Q: This site mixes exposed aromatic side chains with arginine-rich loops, so a binder has to cover greasy surface while satisfying polar groups. How does a nanobody manage both?

The target is a DUF1905 domain-containing protein from Sphingomonadales: MTDMVEATVPLTCWRGDRGTYHLVVITGETADAIAMHARLHRLEYGRQRGFGSVKVIARIGETQWKTSVFPQNKSAPSSSEAVGPQEREWVLLVSKKVMRAEDLAEGDEVRLELELI

The starting nanobody is: EVQLVESGGRLVRTGGSLRLSCAASGSTDSITHVGWFRQAPGKEREVVALIDLVFGTTWHADFVKGRFTISRDNAKNTVYLQMNSLKPEDTAVYYCAAWVAEESEEYWGQGTQVTVSS

Modelled complex:
Amino acid sequence: MTDMVEATVPLTCWRGDRGTYHLVVITGETADAIAMHARLHRLEYGRQRGFGSVKVIARIGETQWKTSVFPQNKSAPSSSEAVGPQEREWVLLVSKKVMRAEDLAEGDEVRLELELI
Amino acid sequence: EVQLVESGGRLVRTGGSLRLSCAASGSTDSITHVGWFRQAPGKEREVVALIDLVFGTTWHADFVKGRFTISRDNAKNTVYLQMNSLKPEDTAVYYCAAWVAEESEEYWGQGTQVTVSS
Repeated sequence: MTDMVEATVPLTCWRGDRGTYHLVVITGETADAIAMHARLHRLEYGRQRGFGSVKVIARIGETQWKTSVFPQNKSAPSSSEAVGPQEREWVLLVSKKVMRAEDLAEGDEVRLELELI
Repeated sequence: EVQLVESGGRLVRTGGSLRLSCAASGSTDSITHVGWFRQAPGKEREVVALIDLVFGTTWHADFVKGRFTISRDNAKNTVYLQMNSLKPEDTAVYYCAAWVAEESEEYWGQGTQVTVSS
């Protein structure tokens, strides 16, 4: 089963302990679609892979590559313990190779297409 | 390519503690996530804990929360699982796995046996 989703999201930069990463954060309806895909495939893949990442074929412009989107928990709500499971956001890392190929820079809005595998 | 080698598994008593190590070699700079998994005889493999090396966050399964802690060495090539208050049901082969940027395949170690006696 192959699902296609798309989003227009800003390319951001994260400085971590291991260096600088460029990435996009996927939210909203697109994130919900990814979460549904992951849930439907959990019994086939999730137990073996372990944390709910989703394998994708990503495309920005004319550049396409295989990778994974990784779940990221939203910050805890400022209130209420009555809240159920947190809405997930998904992270896709964007390599310098892709950035050069598509002339991308931090802050650019990128139109991302994902084929969920 | 990435190679993972687990170590530290052994026989321990109920209530005891143990620290497992996952040493990575090869193209380690591209590793984004590391997880500890376990598989008991006759059971499916299950996730125990995960560390996100990009953001530095951790996750632990409910059945080990408060007892197990995933962490990393500042040397950057080793991830640990500190296991406290061990119970017989923690007996399993423990595996580490790593996810690499721009790859959809994960890498797995050979596993290390943990046995908790009553």

A: Comparing mutants offers clues. All structures here are predicted, and the verdicts on binding are computed from them rather than measured. Numbering runs sequentially along each chain, without an antibody scheme.

Q: What about serine in place of Gly56 and glutamine in place of Glu102? Gly56 has no stable partner, while Glu102 packs against and hydrogen-bonds to target Ser95.

A: This mutant ranks better than the start and becomes the current lead. Ser56 hydrogen-bonds to target Asp17, and Gln102 stays against Ser95 but bonds to target Trp65 instead. The added hydroxyl may help anchor CDR2, though either edit could be responsible.

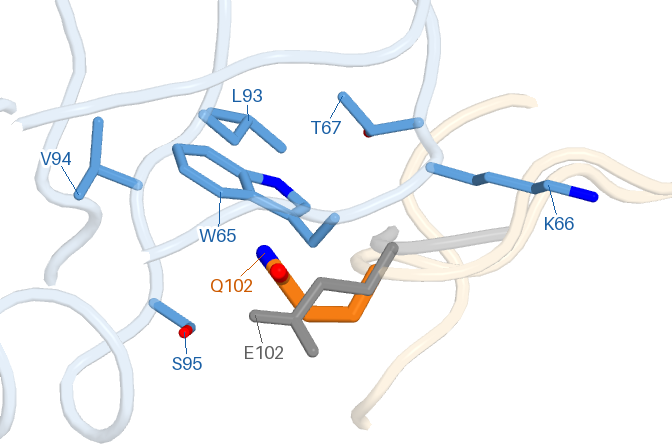
Glutamine in place of Glu102 near target Trp65 and Ser95, with the old side chain gray, the new one orange and target residues blue. These views use one predicted model apiece and draw its polar contacts as dashes; the text counts only contacts that most of the models share.

Q: And tryptophan in place of Gly35, with threonine in place of Val54? Gly35 grazes target Phe51; Val54 lies against target Tyr21 and makes a backbone hydrogen bond to target Trp14.

A: The pair scores far below the current lead. No reliable pose emerges, so contacts cannot explain it, although tryptophan may be too bulky for a glycine's space.

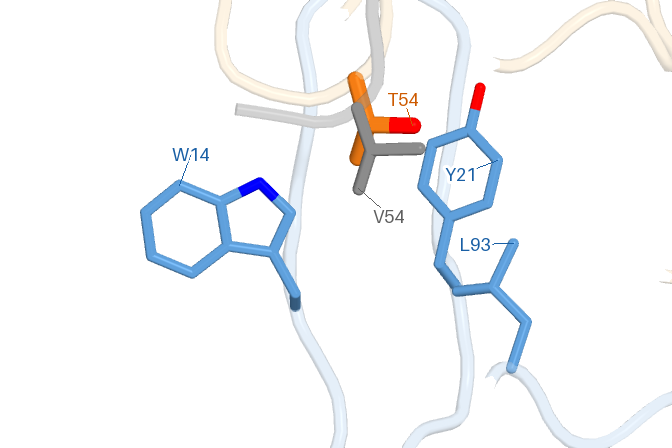
Threonine in place of Val54, overlaid on the earlier pose, near target Trp14, Tyr21 and Leu93.

Q: Leu50 rests on target Phe51, and Gln102 touches target Trp65 and Ser95. How does glutamate in place of each fare?

A: It ranks far better, and both edits enter the current lead. Glu50 still meets Phe51 and adds hydrogen bonds to target Gln48 and the backbone of target Gly52. The restored Glu102 keeps Ser95 and bonds to the backbone of target Lys96. Glutamate plausibly suits position 50 because its carbon stem covers the ring while its tip satisfies the loop, but the edits' shares are not separated.

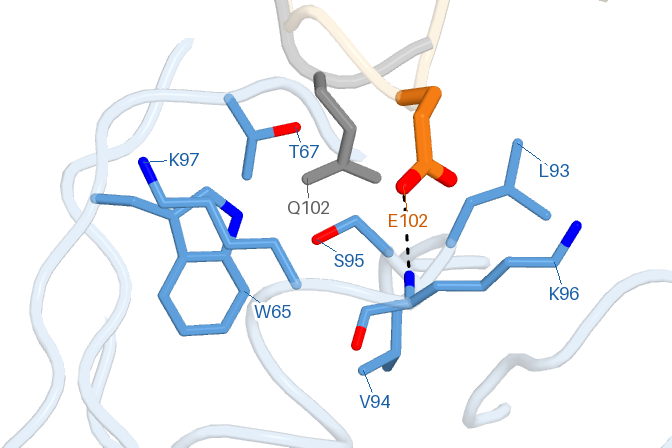
Glutamate in place of Gln102, near target Trp65, Ser95 and Lys96.

Q: What follows from asparagine in place of Glu50 and lysine in place of Val54? Glu50 has those loop contacts, and Val54 touches target Trp14, Tyr21 and Leu93.

A: That is predicted to be strongly deleterious. The model finds no convincing placement. Asparagine may fall short of the loop, and lysine would bring charge to a hydrophobic patch.

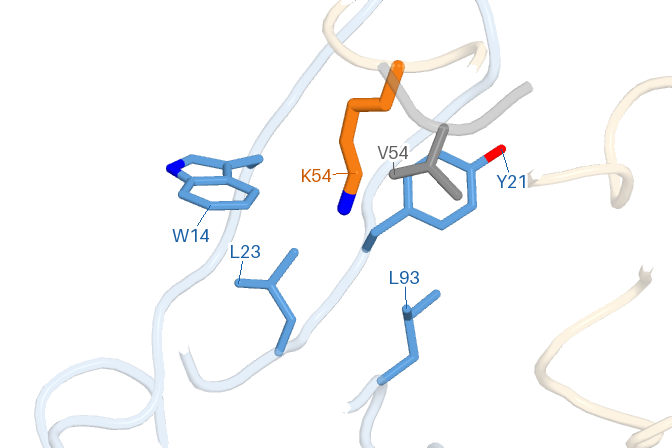
Lysine in place of Val54, near target Trp14, Tyr21 and Leu93.

Q: His33 sits against target Phe51 and Phe70. What does valine in place of His33 do?

A: The mutant ranks far worse. Valine touches both rings, but the binder shifts, and its framework loses contacts with target Arg47 and Arg49. Histidine's shape may help set the docking angle.

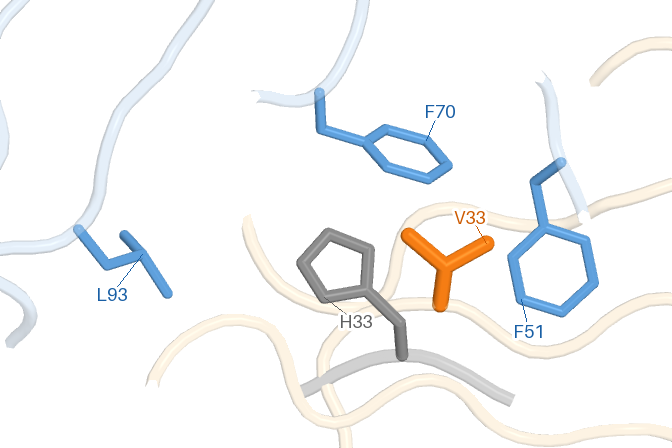
Valine in place of His33, near target Phe51 and Phe70.

Q: How about methionine in place of Gly35, which only brushes target Phe51?

A: It scores below the current lead. Met35 finds no lasting partner, binder His33 leaves Phe51, and binder Phe37 leaves target Arg49 and Gly50. Despite some new contacts nearby, the added bulk seems to disturb its neighbours.

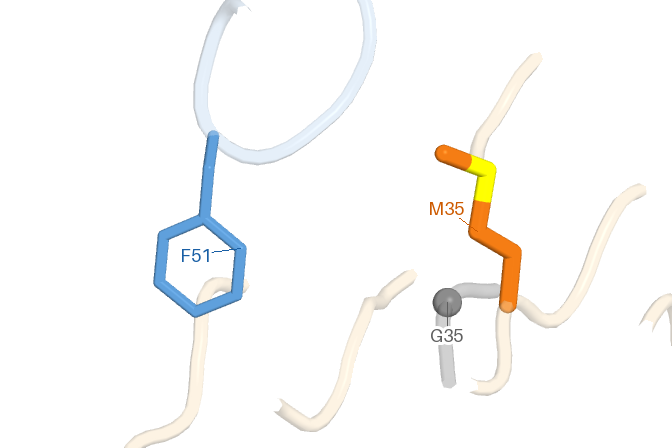
Methionine in place of Gly35, near target Phe51.

Q: Consider valine in place of Ala97 and leucine in place of Ser104. Ala97 meets target Phe51, while Ser104 hydrogen-bonds to the target's Thr67 and Lys66 backbone.

A: Together they rank far worse. Val97 loses its contact, and Leu104 lies against target Lys55, Lys66, Thr67 and Ile117, exchanging serine's bonds for a backbone bond to Lys55. The pose moves and binder Phe37 leaves the Phe51 loop, which may outweigh the new packing.

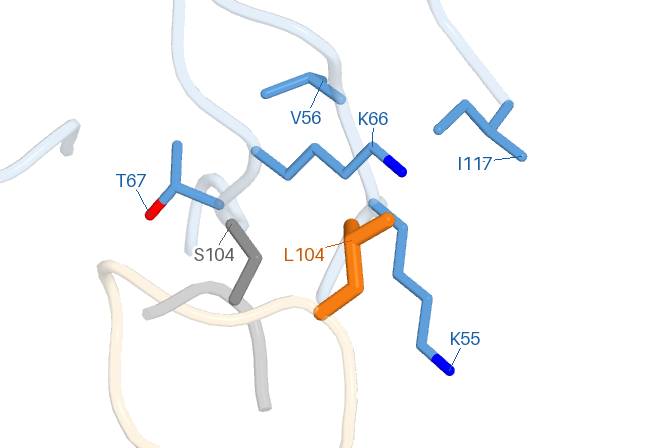
Leucine in place of Ser104, with the old binder overlaid on the new pose, near target Lys55, Lys66 and Thr67.

Q: What of tyrosine in place of Asp29, which skims target Arg18, plus phenylalanine in place of His33, which contacts target Phe51 and Phe70?

A: The prediction is strongly deleterious. Tyr29 gains packing with Arg18 and a bond to the backbone of target Thr20, and Phe33 keeps both rings. Yet the binder shifts and again sheds framework contacts with target Arg47 and Arg49, a likely cost.

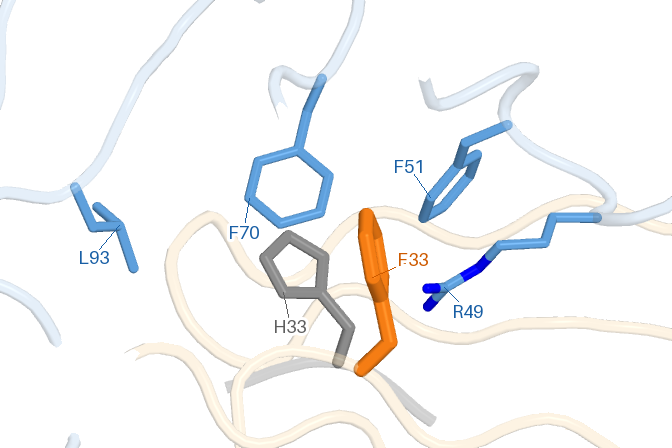
Phenylalanine in place of His33, near target Arg49, Phe51 and Phe70.

Q: And aspartate in place of His33, beside those same two rings?

A: This scores far below the current lead. Asp33 forms a salt bridge with target Lys74 but abandons both rings as the pose changes. The charge pair apparently cannot repay the lost packing.

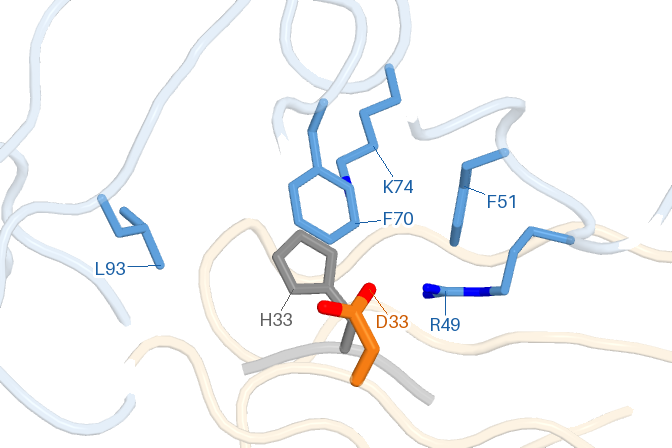
Aspartate in place of His33, near target Phe51, Phe70 and Lys74.

Q: In CDR3, Ala101 touches target Leu93. What happens with leucine in place of Ala101?

A: The edit is predicted to be beneficial and joins the current lead. Leu101 reaches target Ser95 as well as Leu93, and binder Glu102 settles against target Lys96. The longer hydrophobic side chain probably covers surface that alanine leaves open.

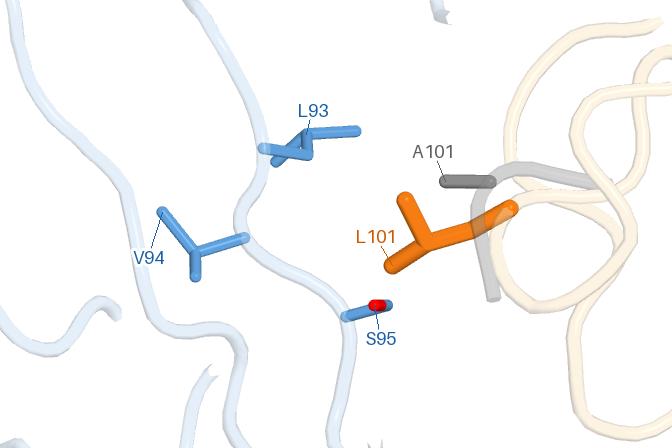
Leucine in place of Ala101, near target Leu93, Val94 and Ser95.

Q: Ser104 now bonds only to the backbone of target Lys66. How does glutamine in place of Ser104 compare?

A: It ranks about level, so serine stays. Gln104 lies against target Trp65 and Thr67 and hydrogen-bonds to the latter, seemingly an even trade.

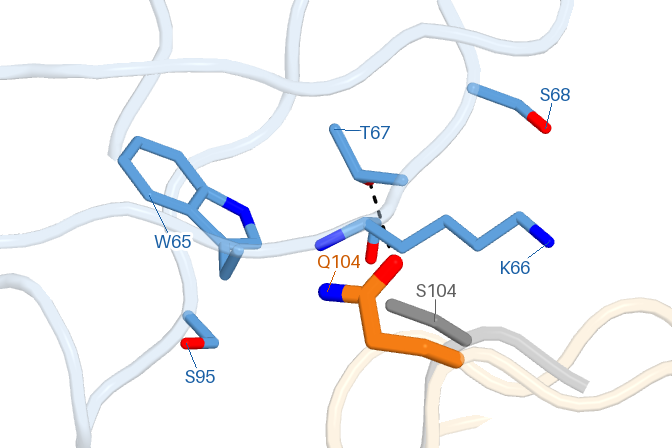
Glutamine in place of Ser104, near target Trp65, Lys66 and Thr67.

Q: Take serine in place of Val54 and glutamate in place of Thr57. Val54 nestles among target Trp14, Tyr21 and Leu93; Thr57 has no regular contact.

A: That mutant ranks worse. Ser54 keeps the backbone bond and the Tyr21 contact but loses packing with Trp14 and Leu93, while Glu57 scarcely reaches target Gln72 and Asn73. Reduced hydrophobic cover is a plausible cause.

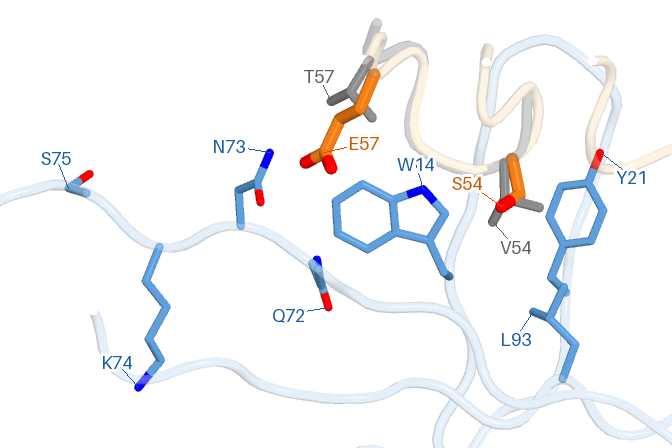
Serine in place of Val54 and glutamate in place of Thr57, near target Trp14, Tyr21, Gln72 and Asn73.

Q: What about asparagine in place of the unengaged Thr57, with valine in place of Ser104, the partner of target Lys66?

A: It is predicted to be deleterious. Asn57 meets target Phe51, and Val104 meets target Lys55, Lys66 and Thr67. Losing serine's hydrogen bond may matter, as may a shift that pulls binder Phe37 and Glu44 out of their interactions with target Arg49.

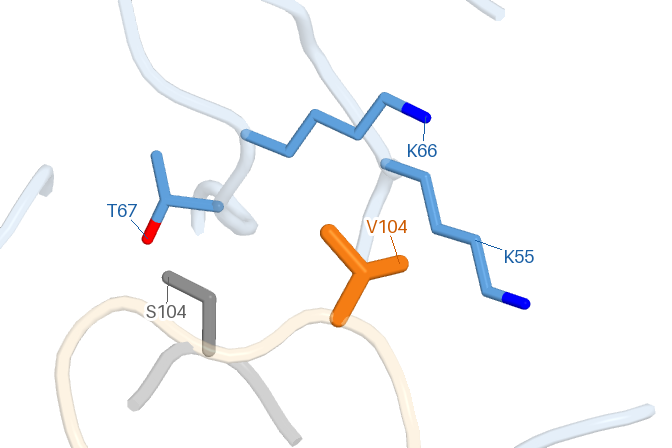
Valine in place of Ser104, with the old binder overlaid on the new pose, near target Lys55, Lys66 and Thr67.

Q: Ile31 bonds through its backbone to target Arg18, and Ala97 rests on target Phe51. What of methionine in place of Ile31 and threonine in place of Ala97?

A: The pair is predicted to be neutral and is not kept. Met31 retains the bond, which needs no particular side chain. Thr97 just grazes target Arg49, and in the shifted pose new packing by binder Val47 may offset lost framework contacts.

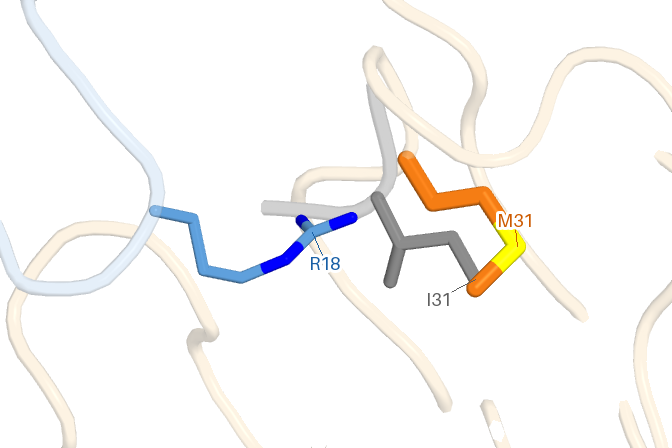
Methionine in place of Ile31, near target Arg18.

Q: And leucine in place of His33, with tryptophan in place of Ala97? Both old residues touch target Phe51, and His33 also touches target Phe70.

A: This scores about even with the current lead, which stands. Leu33 keeps both rings, Trp97 has no consistent contact, and the pose moves. The contacts do not explain why this pair is tolerated when other His33 replacements are not.

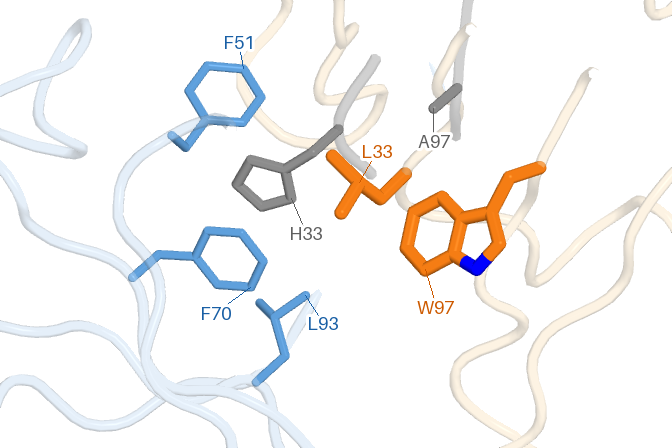
Leucine in place of His33 and tryptophan in place of Ala97, near target Phe51 and Phe70.

Q: How do leucine in place of Glu50 and threonine in place of Val54 fare? Glu50 engages target Gln48, Phe51 and Gly52, and Val54 target Trp14, Tyr21 and Leu93.

A: They rank far worse, and no trustworthy pose results. Leucine cannot make glutamate's hydrogen bonds, and threonine puts a hydroxyl on a greasy patch; either could contribute.

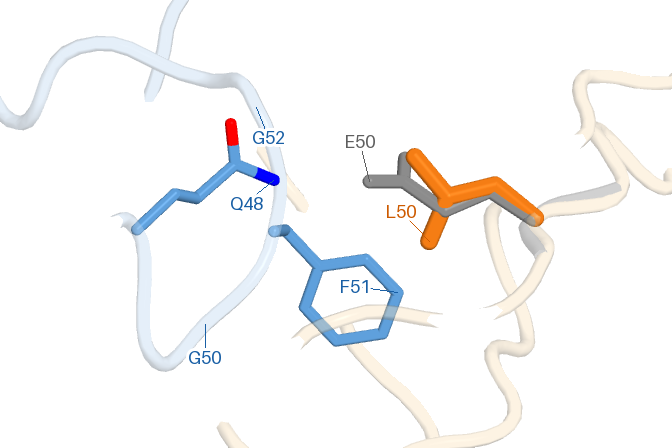
Leucine in place of Glu50, overlaid on the earlier pose, near target Gln48, Phe51 and Gly52.

Q: Which design ranks best overall?

A: The one carrying Glu50, Ser56 and Leu101, which scores far above the start and has a confidently predicted interface: EVQLVESGGRLVRTGGSLRLSCAASGSTDSITHVGWFRQAPGKEREVVAEIDLVFSTTWHADFVKGRFTISRDNAKNTVYLQMNSLKPEDTAVYYCAAWVLEESEEYWGQGTQVTVSS

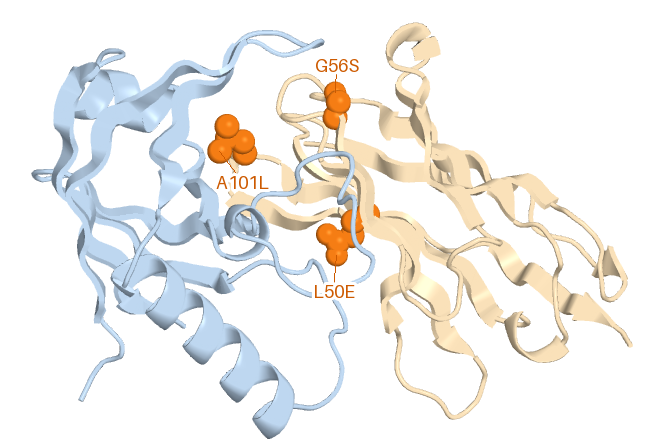
The whole final complex, with the target pale blue, the binder pale orange and side chains that differ from the start as orange spheres.

Q: So what does this target want from a binder?

A: The predictions favor hydrophobic cover edged with polar partners. Binder His33 and Trp99 cover target Phe51 and Phe70, binder Val54 and Phe55 cover the patch around target Trp14, and leucine outranks alanine at binder position 101, over target Leu93. Around these, the favored design has glutamate at 50 bonding to the Phe51 loop, serine at 56 for target Asp17, and framework Phe37, Glu44 and Arg45 holding target Arg49. Either serine or glutamine suits binder position 104.

In the binder, the predictions disfavor bulk at 35 and valine or aspartate at 33. On the weaker evidence of paired edits, they also disfavor phenylalanine at 33, polar or charged residues at 54, and hydrophobic ones at 104. Several mutants gain local contacts yet rank worse as the framework's hold on the target's arginine loop changes, so each new contact is best weighed against what the rest of the interface loses.